# Tuning an antibody Fv against a SAM domain

The site on this target, a SAM domain-containing protein from Protostomia, mixes acidic and basic side chains with hydrophobic ones on a largely helical surface. A binder has to cover the oily parts while accommodating charges of both signs, each of which gives up water when buried.

Target sequence: MHVAPAAARCAEPSQWSIEEVVQHISDTDTGLGAYLDLFRRHEIDGKAFLLLNSEMMMKYMGLKLGPVLKLCNIIEKLRARLK

Starting Fv: VH: EVQLVQSGPEVKKPGASIKVSCRASGYTFTDAVITWVRQAPGQGLEWMGWINPYNGTTNSAQKFQGRVTMTTDTSTSTAYMEVRSLRSDDTAVYYCAREEFKASTLDLEEYWGQGTLVTVSS VL: DIVMTQSPLSLPVTLGQPASISCRSSRGLEDLLGNISLNWFQQRPGQSPRRLIHNVSIRDSGVPDRFSGSGSRTDFTLKISRVEAEDVGVYYCMQSTFTPYTFGQGTKVEIK

Structure prediction before any mutation:
């Protein structure tokens, strides 16, 4: 098991790979660990992650309301950094 | 090539049940949501609900809860929608539609079945 | 339930001229992130519906660029910049931000 340095992630979230998105979610809220594979399954890279909405997360990804609320908070904070 | 082939038209009496099938091909069945929409003759579209075959989650309009059951059979890539206790105002064309978000292209894809006419009359 | 009201319900148009269809929701359609899931569908005579626009203004793949969507909050518009013969049919707006998803009554577009 390898522990990678936290500074490897691209500074521009819209350019993140799928694994960079997954790592950010994991770093931000450890309670979302059970959902990380959904982001891999749906190939959610940084560009797609910033474009998610509630319909996409609940309907297409099958997430329950609780995780969706947490992810919305993460996405909002990422979008705020870009301003 | 994505295709959704629905079961043929049916005539039912009030109080009966109908189970409409929607056989999917040309995509990974569990990657997309199946949505059911109906259209009474000469009328507009009415959303009934959707089912996600990956985990079996559903959402349906409250007016249909208790009478409508949506299911899938992943081994045959087929979605089913059952309406129980049919009434004359359930006469409609019933459509299934496949909906998929493709993150790789940032695109929403949609394909519709041909529709199934269900006529409820005594 | 969110009521979607379309105007006009019947829209005779001349080939090559623009057409515009209005859709108003009974409440704001923004989700928790401020995104709006407002869709436009076309149903040609005798055919299944086809989505043209999702998320207010994003054309579905294969939809001609003469179709455009706009709007915000409760007021939405579908425009056809130059109507062609194949555009005859009924157009529906539909909100999918909140369940139950609801359609407008439809606008019948015909050449006249």
């Amino acid at each position: 098991m390898h522990v990678a340095p936290a500074a490897a992630r691209c500074a521009e979230p819209s350019q993140w790979s799928i694994e960079e998105v997954v790592q950010h979610i994991s770093d931000t809220d450890t309670g979302l660990g059970a959902y990380l594979d959904l982001f891999r399954r749906h190939e959610i890279d940084g560009k797609a992650f910033l474009l998610l909405n509630s319909e996409m997360m609940m309907k297409y990804m099958g997430l329950k309301l609780g995780p969706v609320l947490k992810l919305c908070n993460i996405i909002e904070k990422l979008r705020a950094r870009l301003k | 090539e994505v295709q959704l082939v629905q079961s043929g038209p049916e005539v039912k009496k009030p109080g009966a049940s109908i189970k409409v099938s929607c056989r999917a091909s040309g995509y990974t069945f569990t990657d997309a949501v199946i949505t059911w929409v109906r259209q009474a003759p000469g009328q507009g579209l009415e959303w009934m609900g959707w089912i996600n075959p990956y985990n079996g989650t559903t959402n349906s309009a409250q007016k249909f809860q208790g009478r409508v059951t949506m299911t899938t059979d992943t081994s045959t890539s087929t979605a089913y929608m059952e309406v129980r206790s049919l009434r004359s105002d359930d006469t409609a064309v019933y459509y299934c539609a496949r909906e998929e978000f493709k993150a790789s292209t940032l695109d929403l894809e949609e394909y519709w079945g041909q529709g199934t006419l269900v006529t409820v009359s005594s | 339930d969110i009521v979607m009201t379309q105007s006009p319900l019947s829209l005779p148009v001349t080939l090559g001229q623009p057409a515009s269809i209005s859709c108003r929701s009974s409440r704001g359609l923004e989700d928790l992130l401020g995104n709006i899931s407002l869709n436009w569908f076309q149903q040609r005579p005798g055919q299944s519906p086809r989505r043209l626009i999702h998320n207010v203004s994003i054309r579905d793949s294969g939809v001609p660029d003469r179709f455009s969507g706009s709007g915000s909050r409760t007021d939405f518009t579908l425009k056809i910049s130059r109507v062609e013969a194949e555009d005859v049919g009924v157009y529906y707006c539909m909100q999918s931000t909140f369940t139950p998803y609801t359609f407008g009554q439809g606008t019948k577009v015909e050449i006249k």

All structures and changes in binding described here were predicted by computation, and none was confirmed by measurement. Binder residues are marked HC (heavy chain) or LC (light chain) and numbered sequentially along each chain, and unmarked residues belong to the target. Each trial mutated the template, meaning the best design so far, and was compared with it.

## The R41 edge and the S54–E55 patch

In trial 1, HC Y54F was predicted to bind as well as the template. The tyrosine had packed against R41, and phenylalanine kept that contact and reached L38, although LC L32 left L69. The hydroxyl appeared dispensable, but with no gain the template stayed.

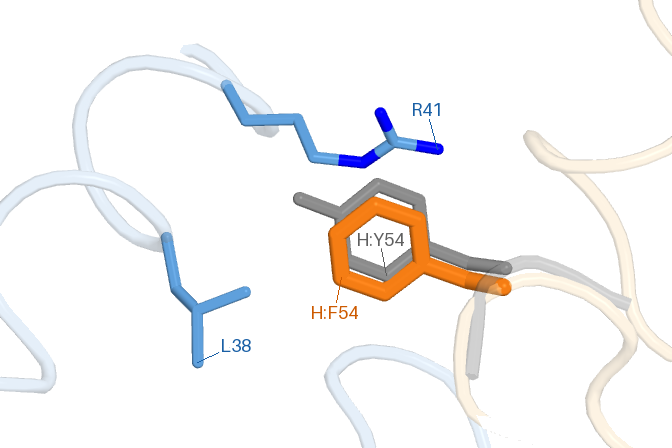
HC Y54F beside target L38 and R41, with the old side chain gray, the new one orange and target residues blue. Dashes in these pictures mark polar contacts in a single prediction; the discussion ignores those that don't recur across predictions.

With HC T30E + LC D31T in trial 2, the modelled hold on the target loosened. HC E30 kept the backbone hydrogen bond to R41 but formed no salt bridge. LC D31 had hydrogen-bonded to both the side chain and backbone of S54, whereas threonine found no steady partner. That loss was a plausible cause, though neither mutation was tested alone.

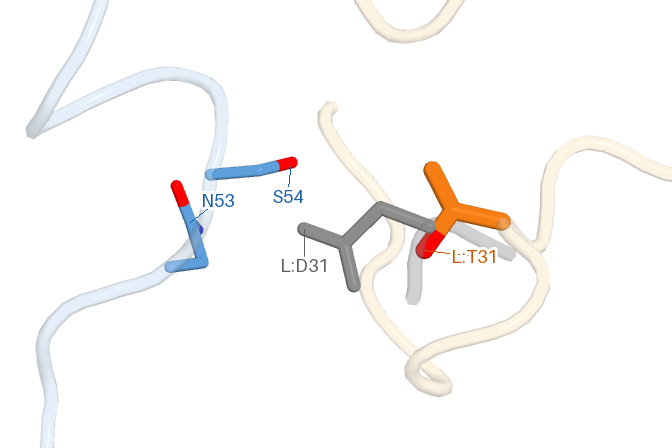
LC D31T near target N53 and S54.

For LC S96R in trial 3, expected binding was far weaker than the template's. Serine had hydrogen-bonded to E55. Arginine made a salt bridge there and a hydrogen bond to Y60, but it also brought positive charge close to K59, and LC D31 lost part of its grip on S54. Repulsion and crowding probably outweighed the new ion pair.

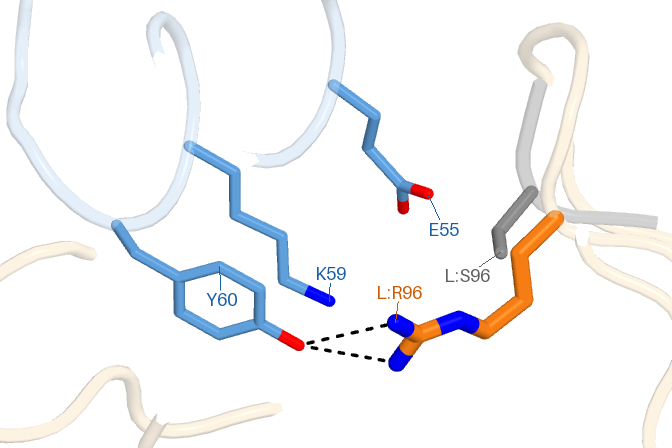
LC S96R with target E55, K59 and Y60.

## Around target K59 and Y60

The binder bearing HC T30S + HC N52Y underperformed the template in the predictions for trial 4. HC S30 still hydrogen-bonded to R41. HC N52 had bonded to the backbones of K59 and Y60, and tyrosine kept only the Y60 bond while adding one to H42 and packing on Y60, M61 and G62. The pose shifted, separating HC W50 from K59 and HC N55 from G62, perhaps to make room for the ring.

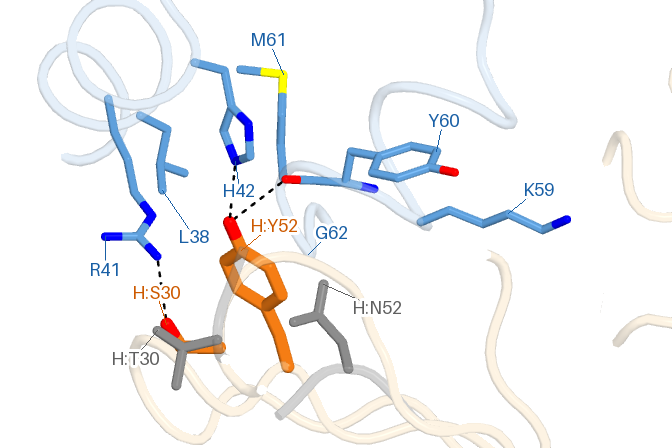
HC T30S + HC N52Y among target R41, H42, K59, Y60, M61 and G62.

In trial 5, HC V33W + HC Y54D gave a far weaker predicted binder. The valine had rested on K59 and Y60, and the tyrosine on R41. The variant could not be placed reliably, so any effect of the added bulk or the lost ring remained conjecture.

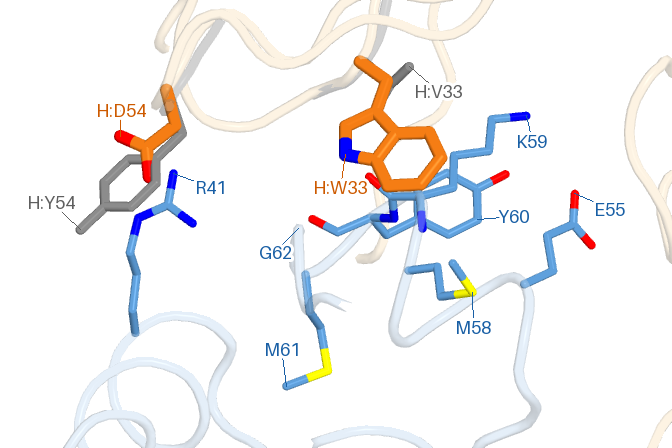
HC V33W + HC Y54D overlaid on the template's pose, near target R41, K59 and Y60.

With LC S96L in trial 6, the computed hold slackened. Leucine could not replace the serine's hydrogen bond and only grazed E55 and K59, while LC D31 again lost contacts with S54. Together with the arginine result, this suggested that the position suited a small polar side chain.

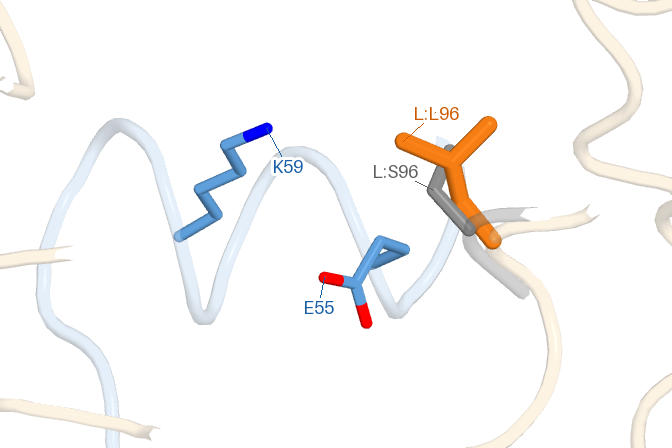
LC S96L beside target E55 and K59.

For HC N52H in trial 7, binding was expected to fall below the template's. Histidine packed on Y60 and bonded to its backbone but, like tyrosine, missed the backbone of K59. The compact amide of asparagine seemed better shaped to serve both.

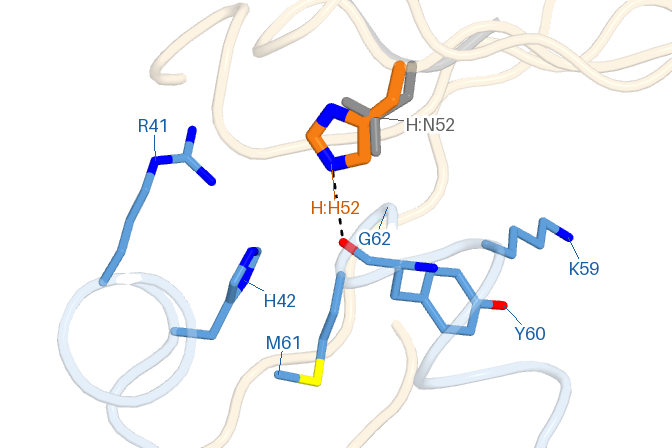
HC N52H near target K59, Y60, M61 and G62.

In trial 8, the binder bearing HC W50D + HC Y54K fared far worse than the template in the modelling. Both rings had packed against basic residues, HC W50 on K59 and HC Y54 on R41. Lysine might have repelled R41, and aspartate offered little packing surface, but without a trustworthy pose neither idea could be checked.

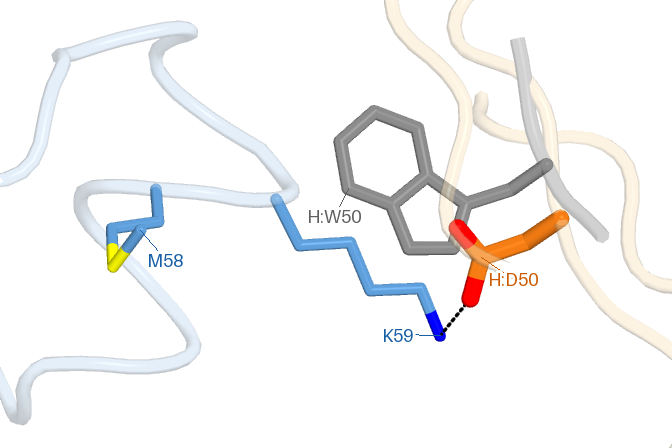
HC W50D near target M58 and K59.

## The N53 region and the heavy-chain loops

In trial 9, LC S37Y was a weaker predicted binder than the template. Serine had hydrogen-bonded to E55. Tyrosine packed on N53 and E55 and bonded to S54 and the E55 backbone, but LC D31 lost contacts with S54 and LC L32 left L69. The ring apparently made its contacts at its neighbours' expense.

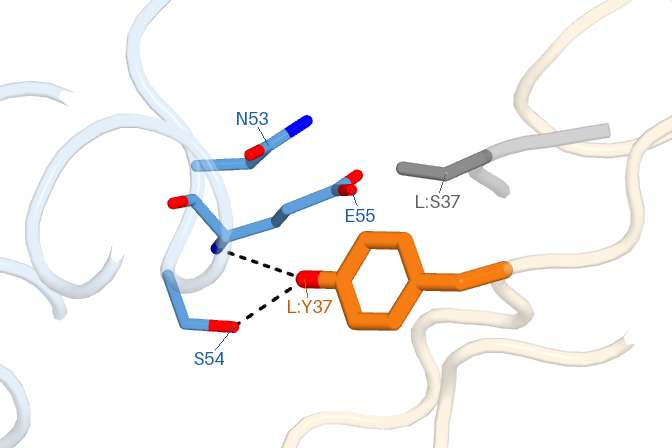
LC S37Y with target N53, S54 and E55.

With LC N55G in trial 10, the predicted hold was essentially unchanged. Asparagine had only brushed N53 and M56, and glycine made no lasting contact, so little seemed to be at stake. The template was retained.

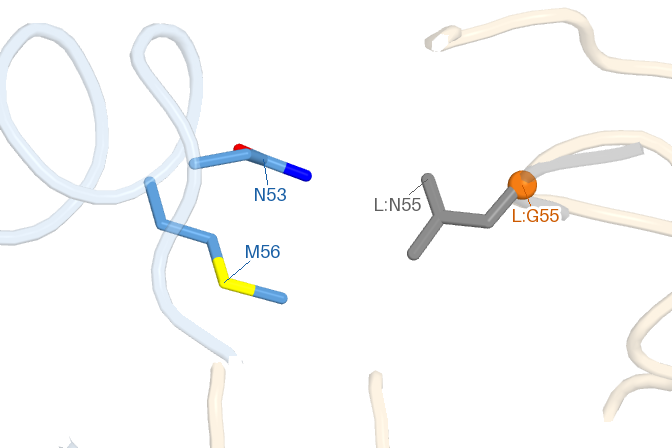
LC N55G near target N53 and M56.

For HC V33Q + HC A103Y in trial 11, expected binding was much weaker. The mutations replaced small nonpolar residues that had packed on K59 and Y60 (HC V33) and on E43 (HC A103). No dependable pose emerged, so contacts could not explain the drop.

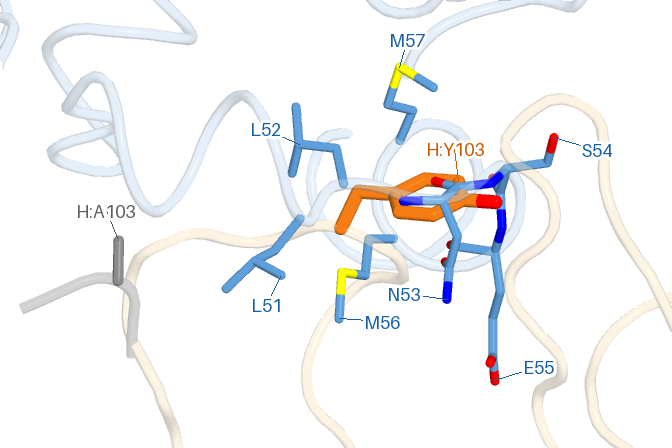
HC A103Y overlaid on the template's pose, with target L51 through M57.

The binder bearing LC N35D outperformed the template in the predictions for trial 12. Aspartate kept the asparagine's packing on N53 and added a salt bridge to R79, while LC Y101 gained a hydrogen bond to E55. The two side chains are nearly the same size, so the charge probably came without crowding. This variant became the template.

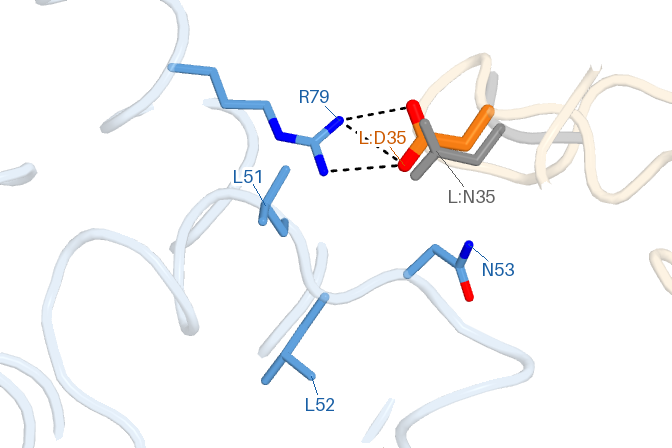
LC N35D with target L51, L52, N53 and R79.

## The heavy chain from target R41 to G62

In trial 13, HC T30I was predicted to be as effective as the template and was not kept. Threonine made only glancing contact with R41 in this template, and isoleucine did likewise, consistent with a tolerant edge position.

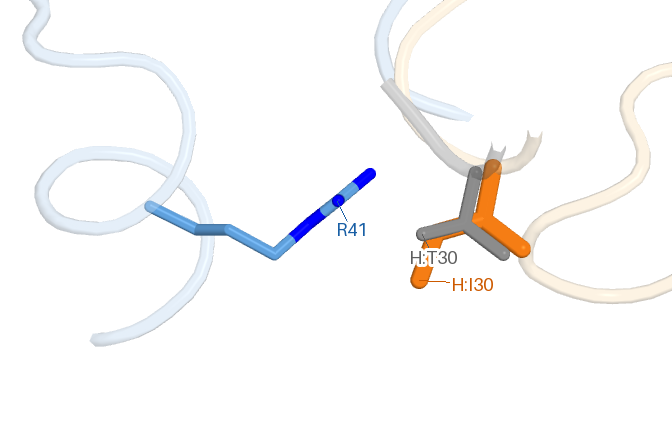
HC T30I beside target R41.

With HC E99A + LC T99S in trial 14, the modelled hold loosened sharply. Alanine packed on Y60 but gave up the glutamate's salt bridge to K59. LC T99 had scarcely reached E55, serine made no steady contact, and LC Y101 lost its bond to E55. Leaving K59 without its countercharge was the likelier cause, though the pairing prevented a firm assignment.

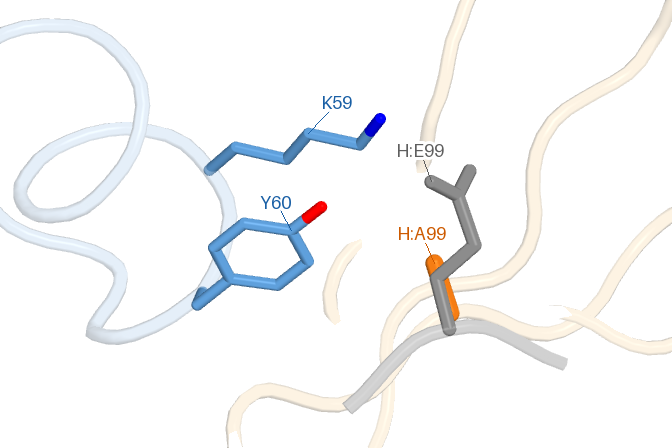
HC E99A with target K59 and Y60.

For HC D31L in trial 15, expected binding was stronger than the template's. Leucine traded a salt bridge with R41 for packing against it. HC T30 gained a hydrogen bond to R41, HC Y54 reached L38 and HC F101 reached L52. An ion pair can barely repay the water it displaces, which may be why nonpolar contact served better here. The mutation was carried forward.

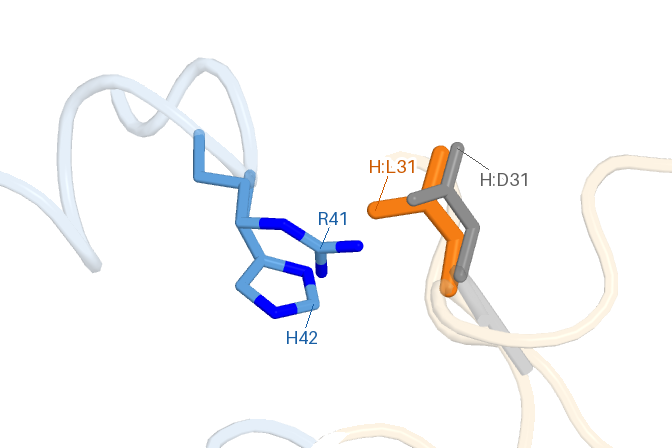
HC D31L beside target R41 and H42.

In trial 16, the binder bearing HC N55T + HC S104R surpassed the template in predicted binding. Threonine packed on G62, and the asparagine's hydrogen bond to that backbone passed to HC T57. HC S104 had lacked a steady partner, whereas arginine formed a salt bridge with E43. LC D31 also bonded to S54, although LC Y101 left E55. Either mutation could have driven the gain, and both were kept.

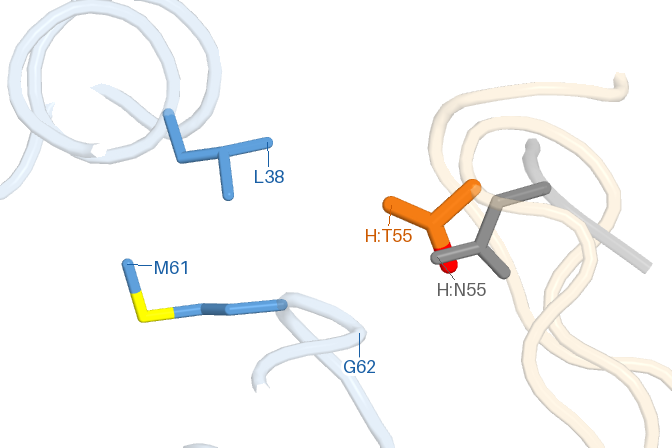
HC N55T near target L38, M61 and G62.

## What the target wants from a binder

The best design combined LC N35D + HC D31L + HC N55T + HC S104R and was predicted to bind far better than the starting Fv.

Final Fv: VH: EVQLVQSGPEVKKPGASIKVSCRASGYTFTLAVITWVRQAPGQGLEWMGWINPYTGTTNSAQKFQGRVTMTTDTSTSTAYMEVRSLRSDDTAVYYCAREEFKARTLDLEEYWGQGTLVTVSS VL: DIVMTQSPLSLPVTLGQPASISCRSSRGLEDLLGDISLNWFQQRPGQSPRRLIHNVSIRDSGVPDRFSGSGSRTDFTLKISRVEAEDVGVYYCMQSTFTPYTFGQGTKVEIK

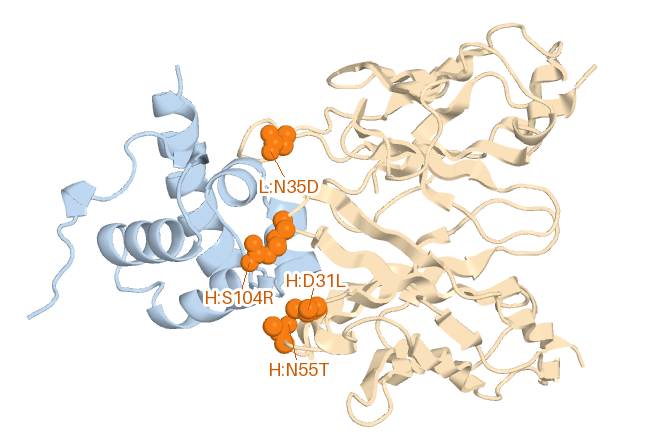
The final complex, with the target pale blue, the binder pale orange and side chains that differ from the start as orange spheres.

The predictions favored a design that surrounded K59 and Y60 with HC V33, HC W50, acidic HC E99 and the backbone-binding amide of HC N52. Hydrophobic HC F101 and HC L106 covered the patch around A48 and L51, and LC L33 covered C72 and I75, although none of these three was mutated. Near S54 and E55, the preference was for short polar residues: LC D31, LC S37 and LC S96.

At the rim, the models favored an acid at LC 35 facing R79 and, as a pair, threonine at HC 55 with arginine at HC 104 facing E43. R41 was better served by leucine than aspartate at HC 31, alongside either aromatic ring tried at HC 54. The changes to avoid, on these predictions, were bulkier side chains at HC 52, LC 37 and LC 96, positive charge beside K59, and probably any loss of that lysine's acidic partner.